A binder for this site on a VapC family toxin from an unclassified Nostoc had to cover greasy side chains, many of them on helices, while also accommodating the charged and polar groups scattered among and around them. Burying hydrocarbon is generally favorable, but burying a charge or an amide without a partner is costly. The starting binder was a nanobody whose three binding loops, CDR1, CDR2 and CDR3, all reached this mixed surface. All structures here were models, and every effect on binding was calculated from the modelled interface rather than measured at the bench.

Target sequence: MKQRVIIDTGPLVAFINRREHLHAWVINTLATIEQPLLTCEAVIVETCFLLRNIYGGQETVMSLVDEGKILISMCLSEEVAVIKELLRQYQSVPM

Starting nanobody: QVQLQESGGGLVQAGGSLRLSCAASGTNIGYLNMGWYRQAPGKERELVASIFLNGRTNYADSVKGRFTISRDNAKNTVYLQMNSLKPEDTAVYYCAVGGPVPIRDPGDPDYWGQGTQVTVSS

Computed backbone of the complex, before any changes:
């Protein structure tokens, strides 16, 4: 049974970066997920930052959005819980 | 678990054509870069063709103009159309999943099929 899925930064980075220990899990999980994967702009921006040193990583993220495999479908007012979680993830990272 | 099953290999005369198929399960190939590799006896495995999730393709120089990689995401299947076959194309052909990032090195794919034999007789 396929499920509609909102993808967060961690799983998206793990999908793109084959060195992530969850990479294989994400690849396999794609079989059970209804397309498209849903996300917000903040996740895409964070993911691209984390992938800045991964060959083809940022291009691949953009290709996923361009091809409609990832849909940026959430606005800030609908994504407050997701955005709060992303902000908590960054509280210990030097800015 | 990702599984890849090749089919369509066989014996063919030089100048002939074959179409290889690779049926995938345990993933969704629409998110992935897919490739065909081949290995002749005593030789290293080499990339033959790859296709990126946006449809962009790459081919080894030795097969450009003769081979075409394609995909049917609804069937979770990748194809290799091989035309104008030559005896030097004789090899075991492998389907492989290279992840979402384009394949850069022949050893990059994490998942491999069992292979299908292609033999081109003169």
């Amino acid at each position: 049974m396929k499920q509609r899925v909102i993808i967060d930064t961690g799983p998206l980075v793990a999908f793109i970066n084959r060195r992530e220990h969850l990479h294989a899990w994400v690849i396999n999980t794609l079989a059970t997920i209804e397309q498209p994967l849903l996300t917000c702009e903040a996740v895409i921006v964070e993911t691209c930052f984390l992938l800045r040193n991964i060959y083809g990583g940022q291009e691949t993220v953009m290709s996923l959005v361009d091809e409609g495999k990832i849909l940026i479908s959430m606005c800030l007012s609908e994504e407050v819980a997701v955005i709060k979680e992303l902000l908590r993830q960054y509280q210990s990272v030097p800015m | 678990q990702v599984q890849l099953q090749e089919s369509g290999g066989g014996l063919v005369q030089a100048g002939g054509s074959l179409r290889l198929s690779c049926a995938a399960s345990g993933t969704n190939i629409g998110y992935l870069n897919m490739g065909w590799y081949r290995q002749a006896p005593g030789k290293e495995r080499e990339l033959v063709a790859s296709i990126f999730l946006n449809g962009r393709t790459n081919y080894a120089d030795s097969v450009k103009g003769r081979f075409t990689i394609s995909r049917d995401n609804a069937k979770n299947t990748v194809y290799l159309q091989m035309n104008s076959l030559k005896p030097e194309d004789t090899a075991v052909y492998y389907c492989a999943v290279g992840g979402p990032v384009p394949i850069r090195d022949p050893g990059d794919p994490d998942y491999w099929g069992q292979g299908t034999q292609v033999t081109v007789s003169s």

Residues are numbered sequentially along each chain, not by an antibody scheme. In the starting model, CDR1 lay against the target's Phe15, Ile27 and Leu30, CDR2 against its Ser63, Leu64 and Glu67, and CDR3 across a stretch including its Ile16, Arg18, Tyr55 and Thr60. A script chose the swaps, and each mutant was built on and compared with the parent sequence, meaning the best design up to that point.

The N28L/N54Y mutant left predicted binding essentially unchanged. In CDR1, Asn28 had rested on the target's Leu30, and leucine extended that contact to Ile33 and Gln35. In CDR2, Asn54 had touched the target's Glu67, whereas tyrosine also reached Ser63 and Asp66 and formed hydrogen bonds with Asp66 and Glu67. The broader contact brought no net gain, and neither swap was kept.

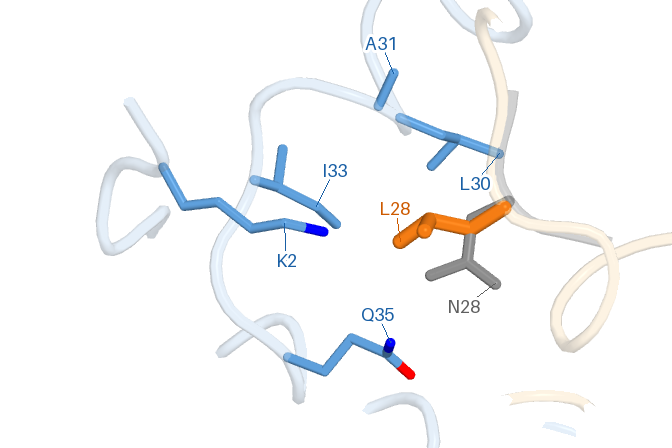
The N28L swap near the target's Leu30, Ile33 and Gln35, with the old side chain in gray, the new one in orange and target residues in blue. Here and below, any dashes link polar atoms that lie close in one sampled model; the text counts only contacts that most of the models share.

N28D on its own improved predicted binding. Aspartate stayed against the target's Leu30 and added a hydrogen bond to Gln35. Nearby, the target's own Asn28 traded a backbone partner, the binder's Gly26, for the binder's Val2, and the binder's Tyr31 lost its hydrogen bond to the backbone of the target's Lys69. A carboxylate plausibly suited this polar edge, with the target's positively charged Lys2 close by, although no salt bridge appeared in this model. The mutant became the parent sequence.

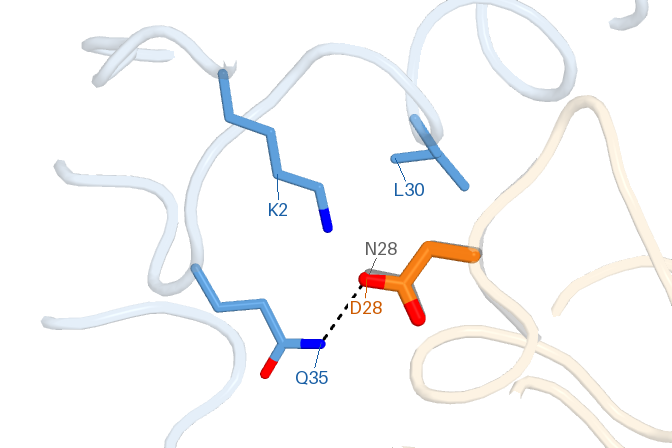
The N28D swap beside the target's Lys2, Leu30 and Gln35.

With D28N/D110P, predicted binding was sharply reduced. The restored Asn28 held the same contacts as aspartate, including the hydrogen bond to the target's Gln35, so that bond alone was unlikely to explain the earlier gain. In CDR3, Asp110 had formed a salt bridge with the target's Arg18 and a hydrogen bond with His23, and proline made no lasting contact. Losing these polar links was a likely cost, but the pair of swaps left the share of each uncertain.

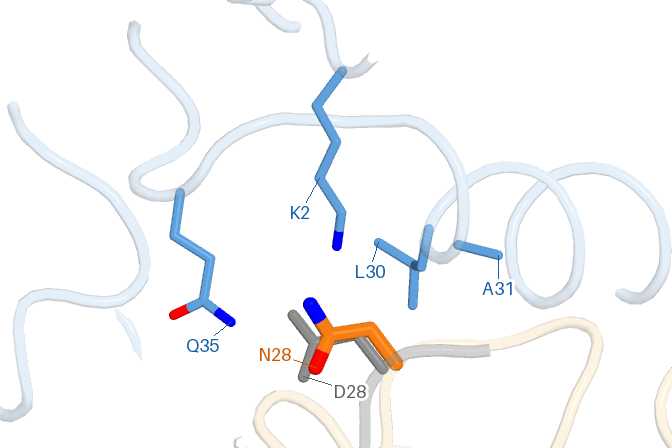
The D28N swap with the target's Lys2, Leu30, Ala31 and Gln35.

D28L/G30Y made no appreciable difference to predicted binding. Leu28 gave up the hydrogen bond to the target's Gln35 and instead lay against Leu30, Ile33 and Gln35. The binder's Gly30 had only grazed the target's Lys69, while tyrosine there leaned on Gln35 and Lys69 and bonded to the lysine through its backbone. CDR2, meanwhile, lost contact with the target's Ser63. The added packing may have offset the loss of aspartate, and the parent sequence stayed as it was.

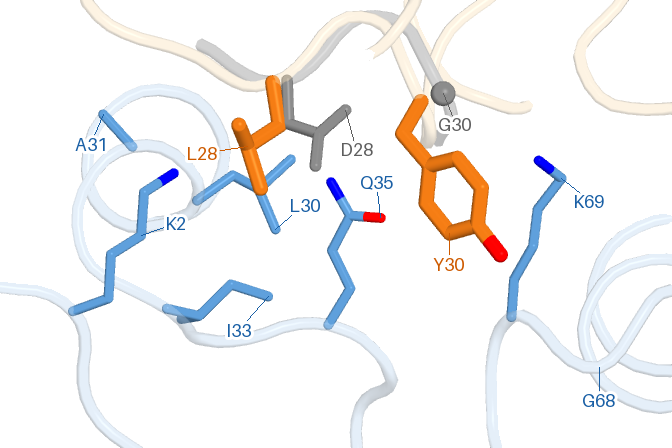
The D28L/G30Y swaps among the target's Leu30, Ile33, Gln35 and Lys69.

Predicted binding was greatly reduced for Y31S/R104P, and the complex could not be modelled reliably. In the parent sequence, Tyr31 of CDR1 had spread over the target's Phe15, Leu30, Gln35, Leu37 and Lys69, and Arg104 of CDR3 had lain against Tyr55. Serine is too small to cover a comparable surface, and proline both removes a long side chain and constrains the loop. Either could have been responsible.

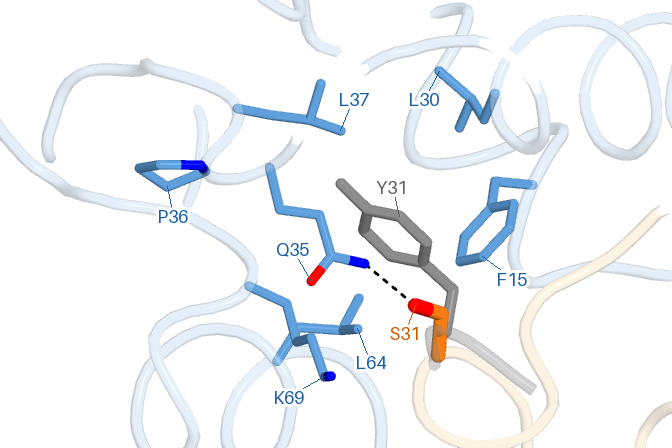
The Y31S swap, shown with the target's Phe15, Leu30, Gln35, Leu37 and Lys69.

D28M/G30W reduced predicted binding severely and also yielded no trustworthy binding geometry. Methionine removed the carboxylate that had bonded to the target's Gln35, and tryptophan placed a large ring where glycine had skimmed Lys69. Since leucine and tyrosine had been tolerated at these same positions, neither lost charge nor added bulk was a sufficient explanation. The particular shapes may have fitted badly, but no contacts were available to confirm it.

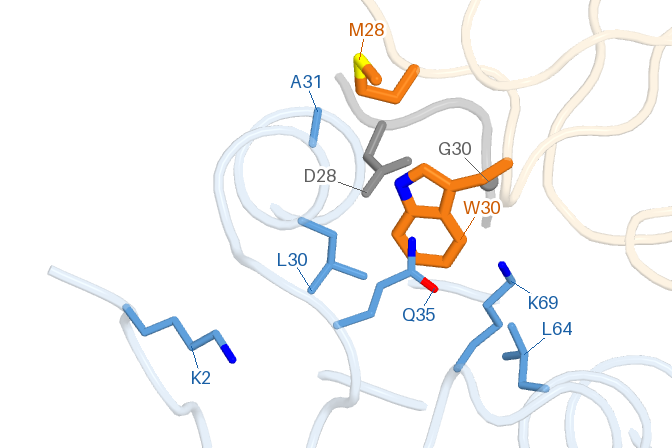
The D28M/G30W swaps, shown with the target's Lys2, Leu30, Gln35 and Lys69.

After the single swap Y31L, predicted binding remained about level. Leucine retained the tyrosine's contacts with the target's Leu30, Gln35 and Lys69 but did not reach Phe15 or Leu37. Its neighbors gained a little, as the binder's Leu32 met the target's Leu30 and the binder's Asp28 formed a salt bridge with the target's Lys2. An aromatic ring thus seemed dispensable when a sizeable hydrophobic side chain took its place. With no gain, Tyr31 was retained.

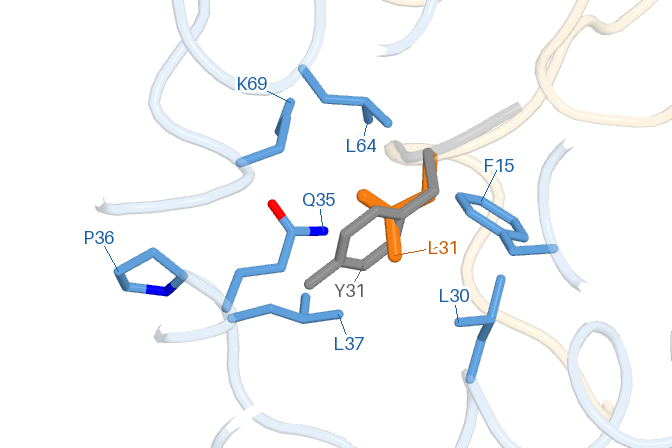
The Y31L swap facing the target's Phe15, Leu30, Gln35, Leu37 and Lys69.

G30S left predicted binding much as it was. Where glycine had made only glancing contact with the target's Lys69, serine offered a hydrogen bond to Gln35. A bond at the edge of an interface often just replaces one to water, which may be why it earned nothing here. The swap was not carried forward.

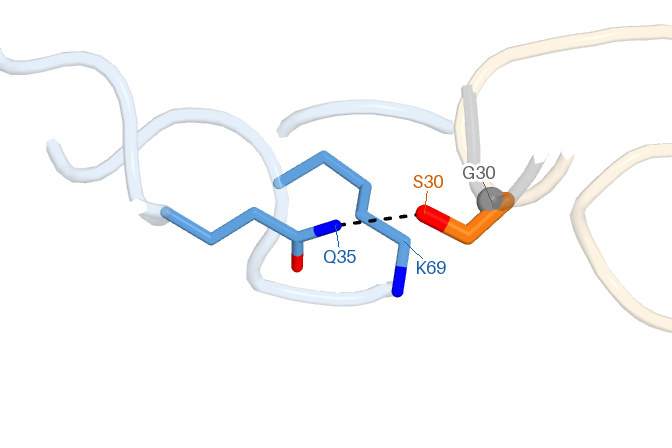
The G30S swap near the target's Gln35 and Lys69.

The L32E/N54Y mutant showed heavily reduced predicted binding, with no dependable model of the complex. The binder's Leu32 had sat on the target's Phe15 and Ile27, and its Asn54 against Glu67. Because N54Y had already appeared in a mutant that held level, suspicion fell mainly on the glutamate, which would have brought a charge onto a hydrocarbon surface. L32E was not tested alone, so this remained an inference.

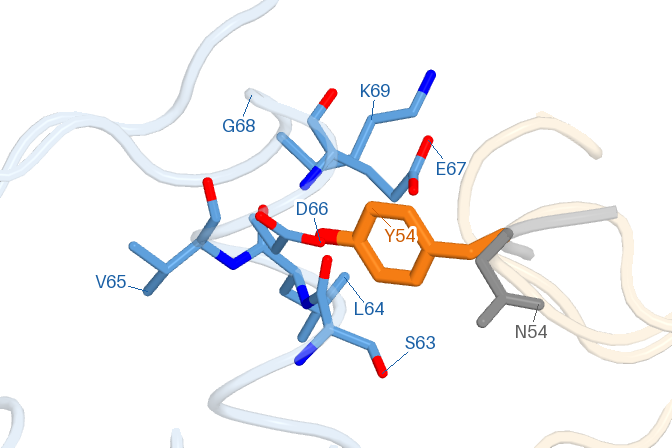
The N54Y swap, with the mutant laid onto the earlier design's pose, beside the target's Ser63, Asp66 and Glu67.

For G26K/P100L, predicted binding was reduced by a wide margin. Lys26 in CDR1 merely brushed the target's Ile27, Asn28 and Ala31, as glycine had done. In CDR3, Pro100 had nestled against the target's Phe15, Ile16 and Thr60, and leucine kept the latter two but lost Phe15. The compact proline ring may have both fitted this spot and held the loop in shape. The visible change was modest for such a large drop, however, and losing glycine's backbone freedom could also have mattered.

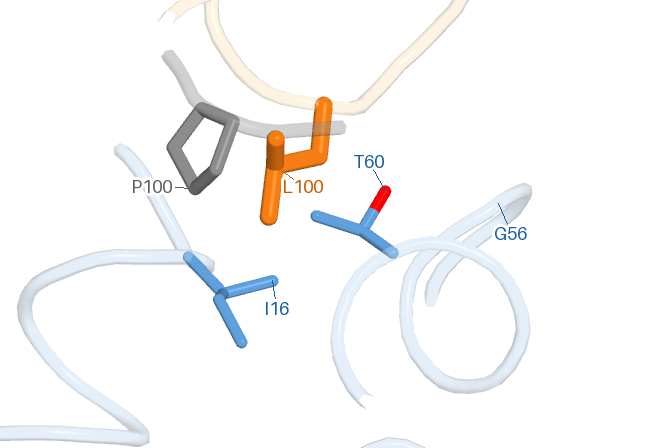
The P100L swap, with the old binder laid onto the new pose, near the target's Ile16, Gly56 and Thr60.

L53F/V101L improved predicted binding. In CDR2, Phe53 covered the same target residues as leucine had, Ser63, Leu64 and Glu67, with a broader, flatter side chain. In CDR3, Val101 had touched the target's Tyr55 and Gly56, whereas leucine left Tyr55 and settled against Ile16, Gly56 and Thr60. CDR1 also gained hydrogen bonds, from Gly30 to the target's Lys69 and from Tyr31 to the backbone of the target's Leu37. Fuller hydrophobic packing was a reasonable explanation, though neither swap could be credited separately. Both joined N28D in the new parent sequence.

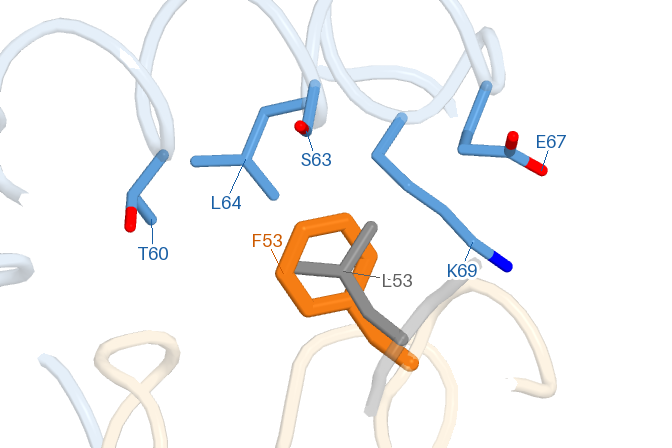
The L53F swap against the target's Ser63, Leu64 and Glu67.

T27S/P100A greatly reduced predicted binding. The binder's Ser27 preserved both of threonine's interactions with the target's Ile27, a side-chain contact and a hydrogen bond to its backbone. Ala100 touched only the target's Phe15, where proline had by now also been engaging Ile16, Thr60 and Leu64, and the adjacent Leu101 slipped off the target's Gly56. The contacts pointed to the loss of proline, in line with the P100L mutant, although each had carried a second swap.

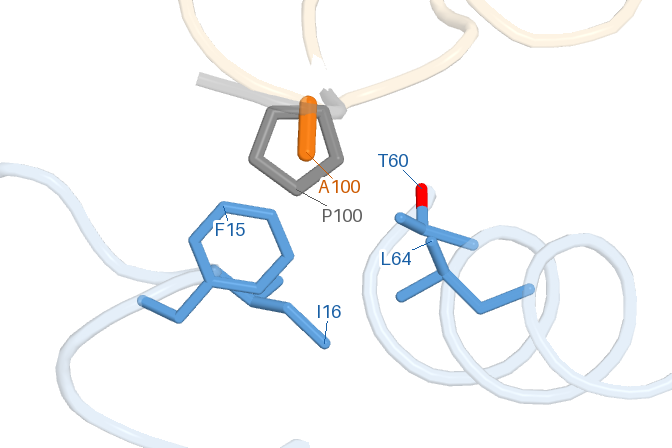
The P100A swap among the target's Phe15, Ile16, Thr60 and Leu64.

Y31E alone reduced predicted binding drastically, and no credible complex emerged. Tyrosine had covered the patch around the target's Phe15, Leu30 and Leu37 and had bonded to the backbone of Leu37. Given that leucine had been tolerated in the earlier parent sequence, the likely problem was a carboxylate on a largely nonpolar surface, even with the target's Lys69 nearby.

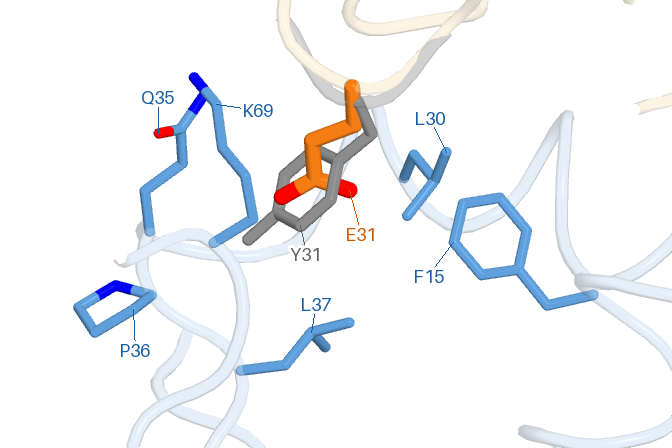
The Y31E swap, with the mutant laid onto the earlier design's pose, facing the target's Phe15, Leu30, Leu37 and Lys69.

Predicted binding was strongly reduced in the T27I/D28N mutant. Lacking threonine's hydroxyl, the binder's Ile27 lost the hydrogen bond to the backbone of the target's Ile27 and rested on Ala31 instead. The binder's Asn28 left the target's Leu30 and Gln35 for the backbone of Ala31 and Ile33, and the binder's Tyr31 lost its bond to Leu37. New CDR3 contacts with the target's Arg18 did not compensate. The hydroxyl may have helped position CDR1, but the swap at 28 also undid an earlier gain.

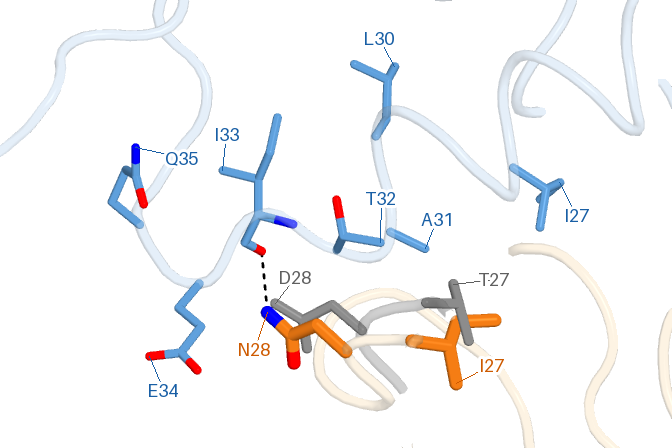
The T27I/D28N swaps along the target's Ile27, Leu30, Ala31, Ile33 and Gln35.

With L32R/L101R, predicted binding was reduced steeply, and the nanobody shifted on the target. Arg32 kept the leucine's contact with the target's Ile27 but lost Phe15 and Leu30. Arg101 gave up the target's Thr60 and found hydrogen bonds to the backbone of Ile16 and Tyr55, yet sat close to the like charge of Arg18. Both swaps put charge where leucine had provided nonpolar cover, and either may have driven the shift.

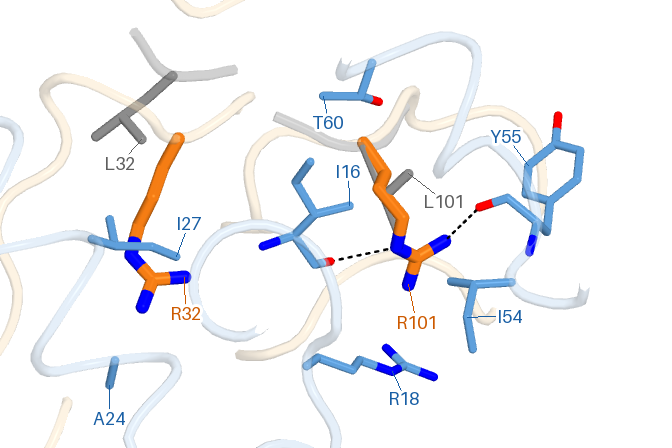
The L32R/L101R swaps with the target's Ile16, Arg18, Ile27 and Tyr55.

D110P by itself reduced predicted binding, though less severely than D28N/D110P had in the earlier parent sequence. Proline lost the salt bridge to the target's Arg18 and the hydrogen bond to His23, which it now scarcely reached. The neighboring Tyr111 also lost its bond to the target's Asn28. This suggested that the aspartate supplied a useful charge pair, although proline's effect on the backbone may have contributed.

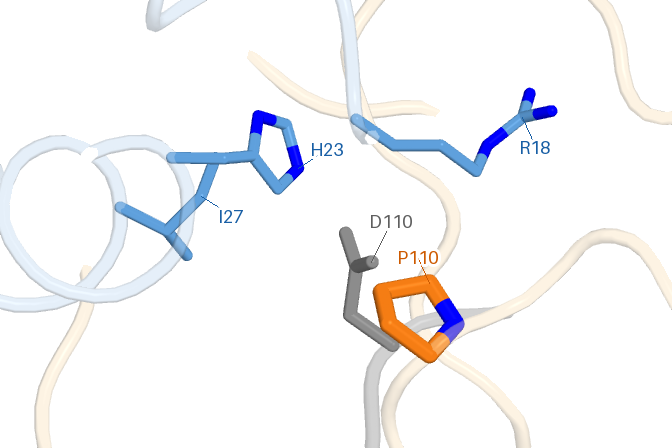
The D110P swap near the target's Arg18, His23 and Ile27.

The best design overall was N28D/L53F/V101L. Its predicted binding was greatly improved over the starting nanobody, and its interface was modelled with confidence.

Final nanobody: QVQLQESGGGLVQAGGSLRLSCAASGTDIGYLNMGWYRQAPGKERELVASIFFNGRTNYADSVKGRFTISRDNAKNTVYLQMNSLKPEDTAVYYCAVGGPLPIRDPGDPDYWGQGTQVTVSS

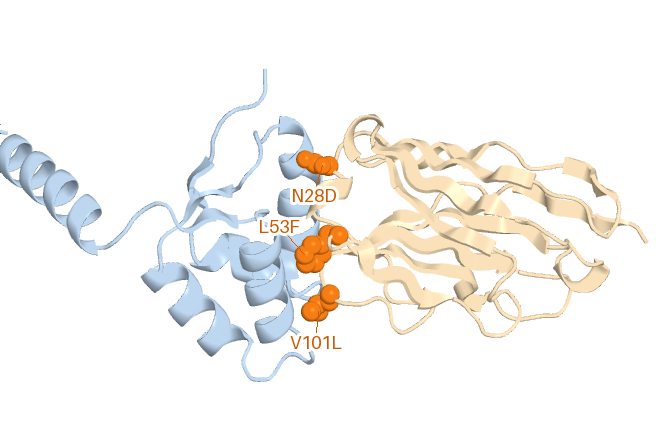
The whole final complex, with the target in pale blue, the binder in pale orange and the side chains that differ from the start as orange spheres.

The predictions favored a binder with well-fitted nonpolar side chains over the target's Phe15, Ile16, Ile27, Leu30 and Leu64. That meant tyrosine or leucine at binder position 31, leucine at 32, proline at 100, and Phe53 together with Leu101. At the polar margins they favored Asp28 near the target's Gln35 and Lys2, Asp110 facing its Arg18 and His23, and probably a hydroxyl at 27 to bond with the target's backbone. Extra contacts from positions 30 and 54 brought no evident benefit. The changes to avoid were a charge at 31, proline at 110 and, on the evidence of paired swaps only, charges at 32 or 101, serine at 31, replacement of Pro100, and Met28 combined with Trp30.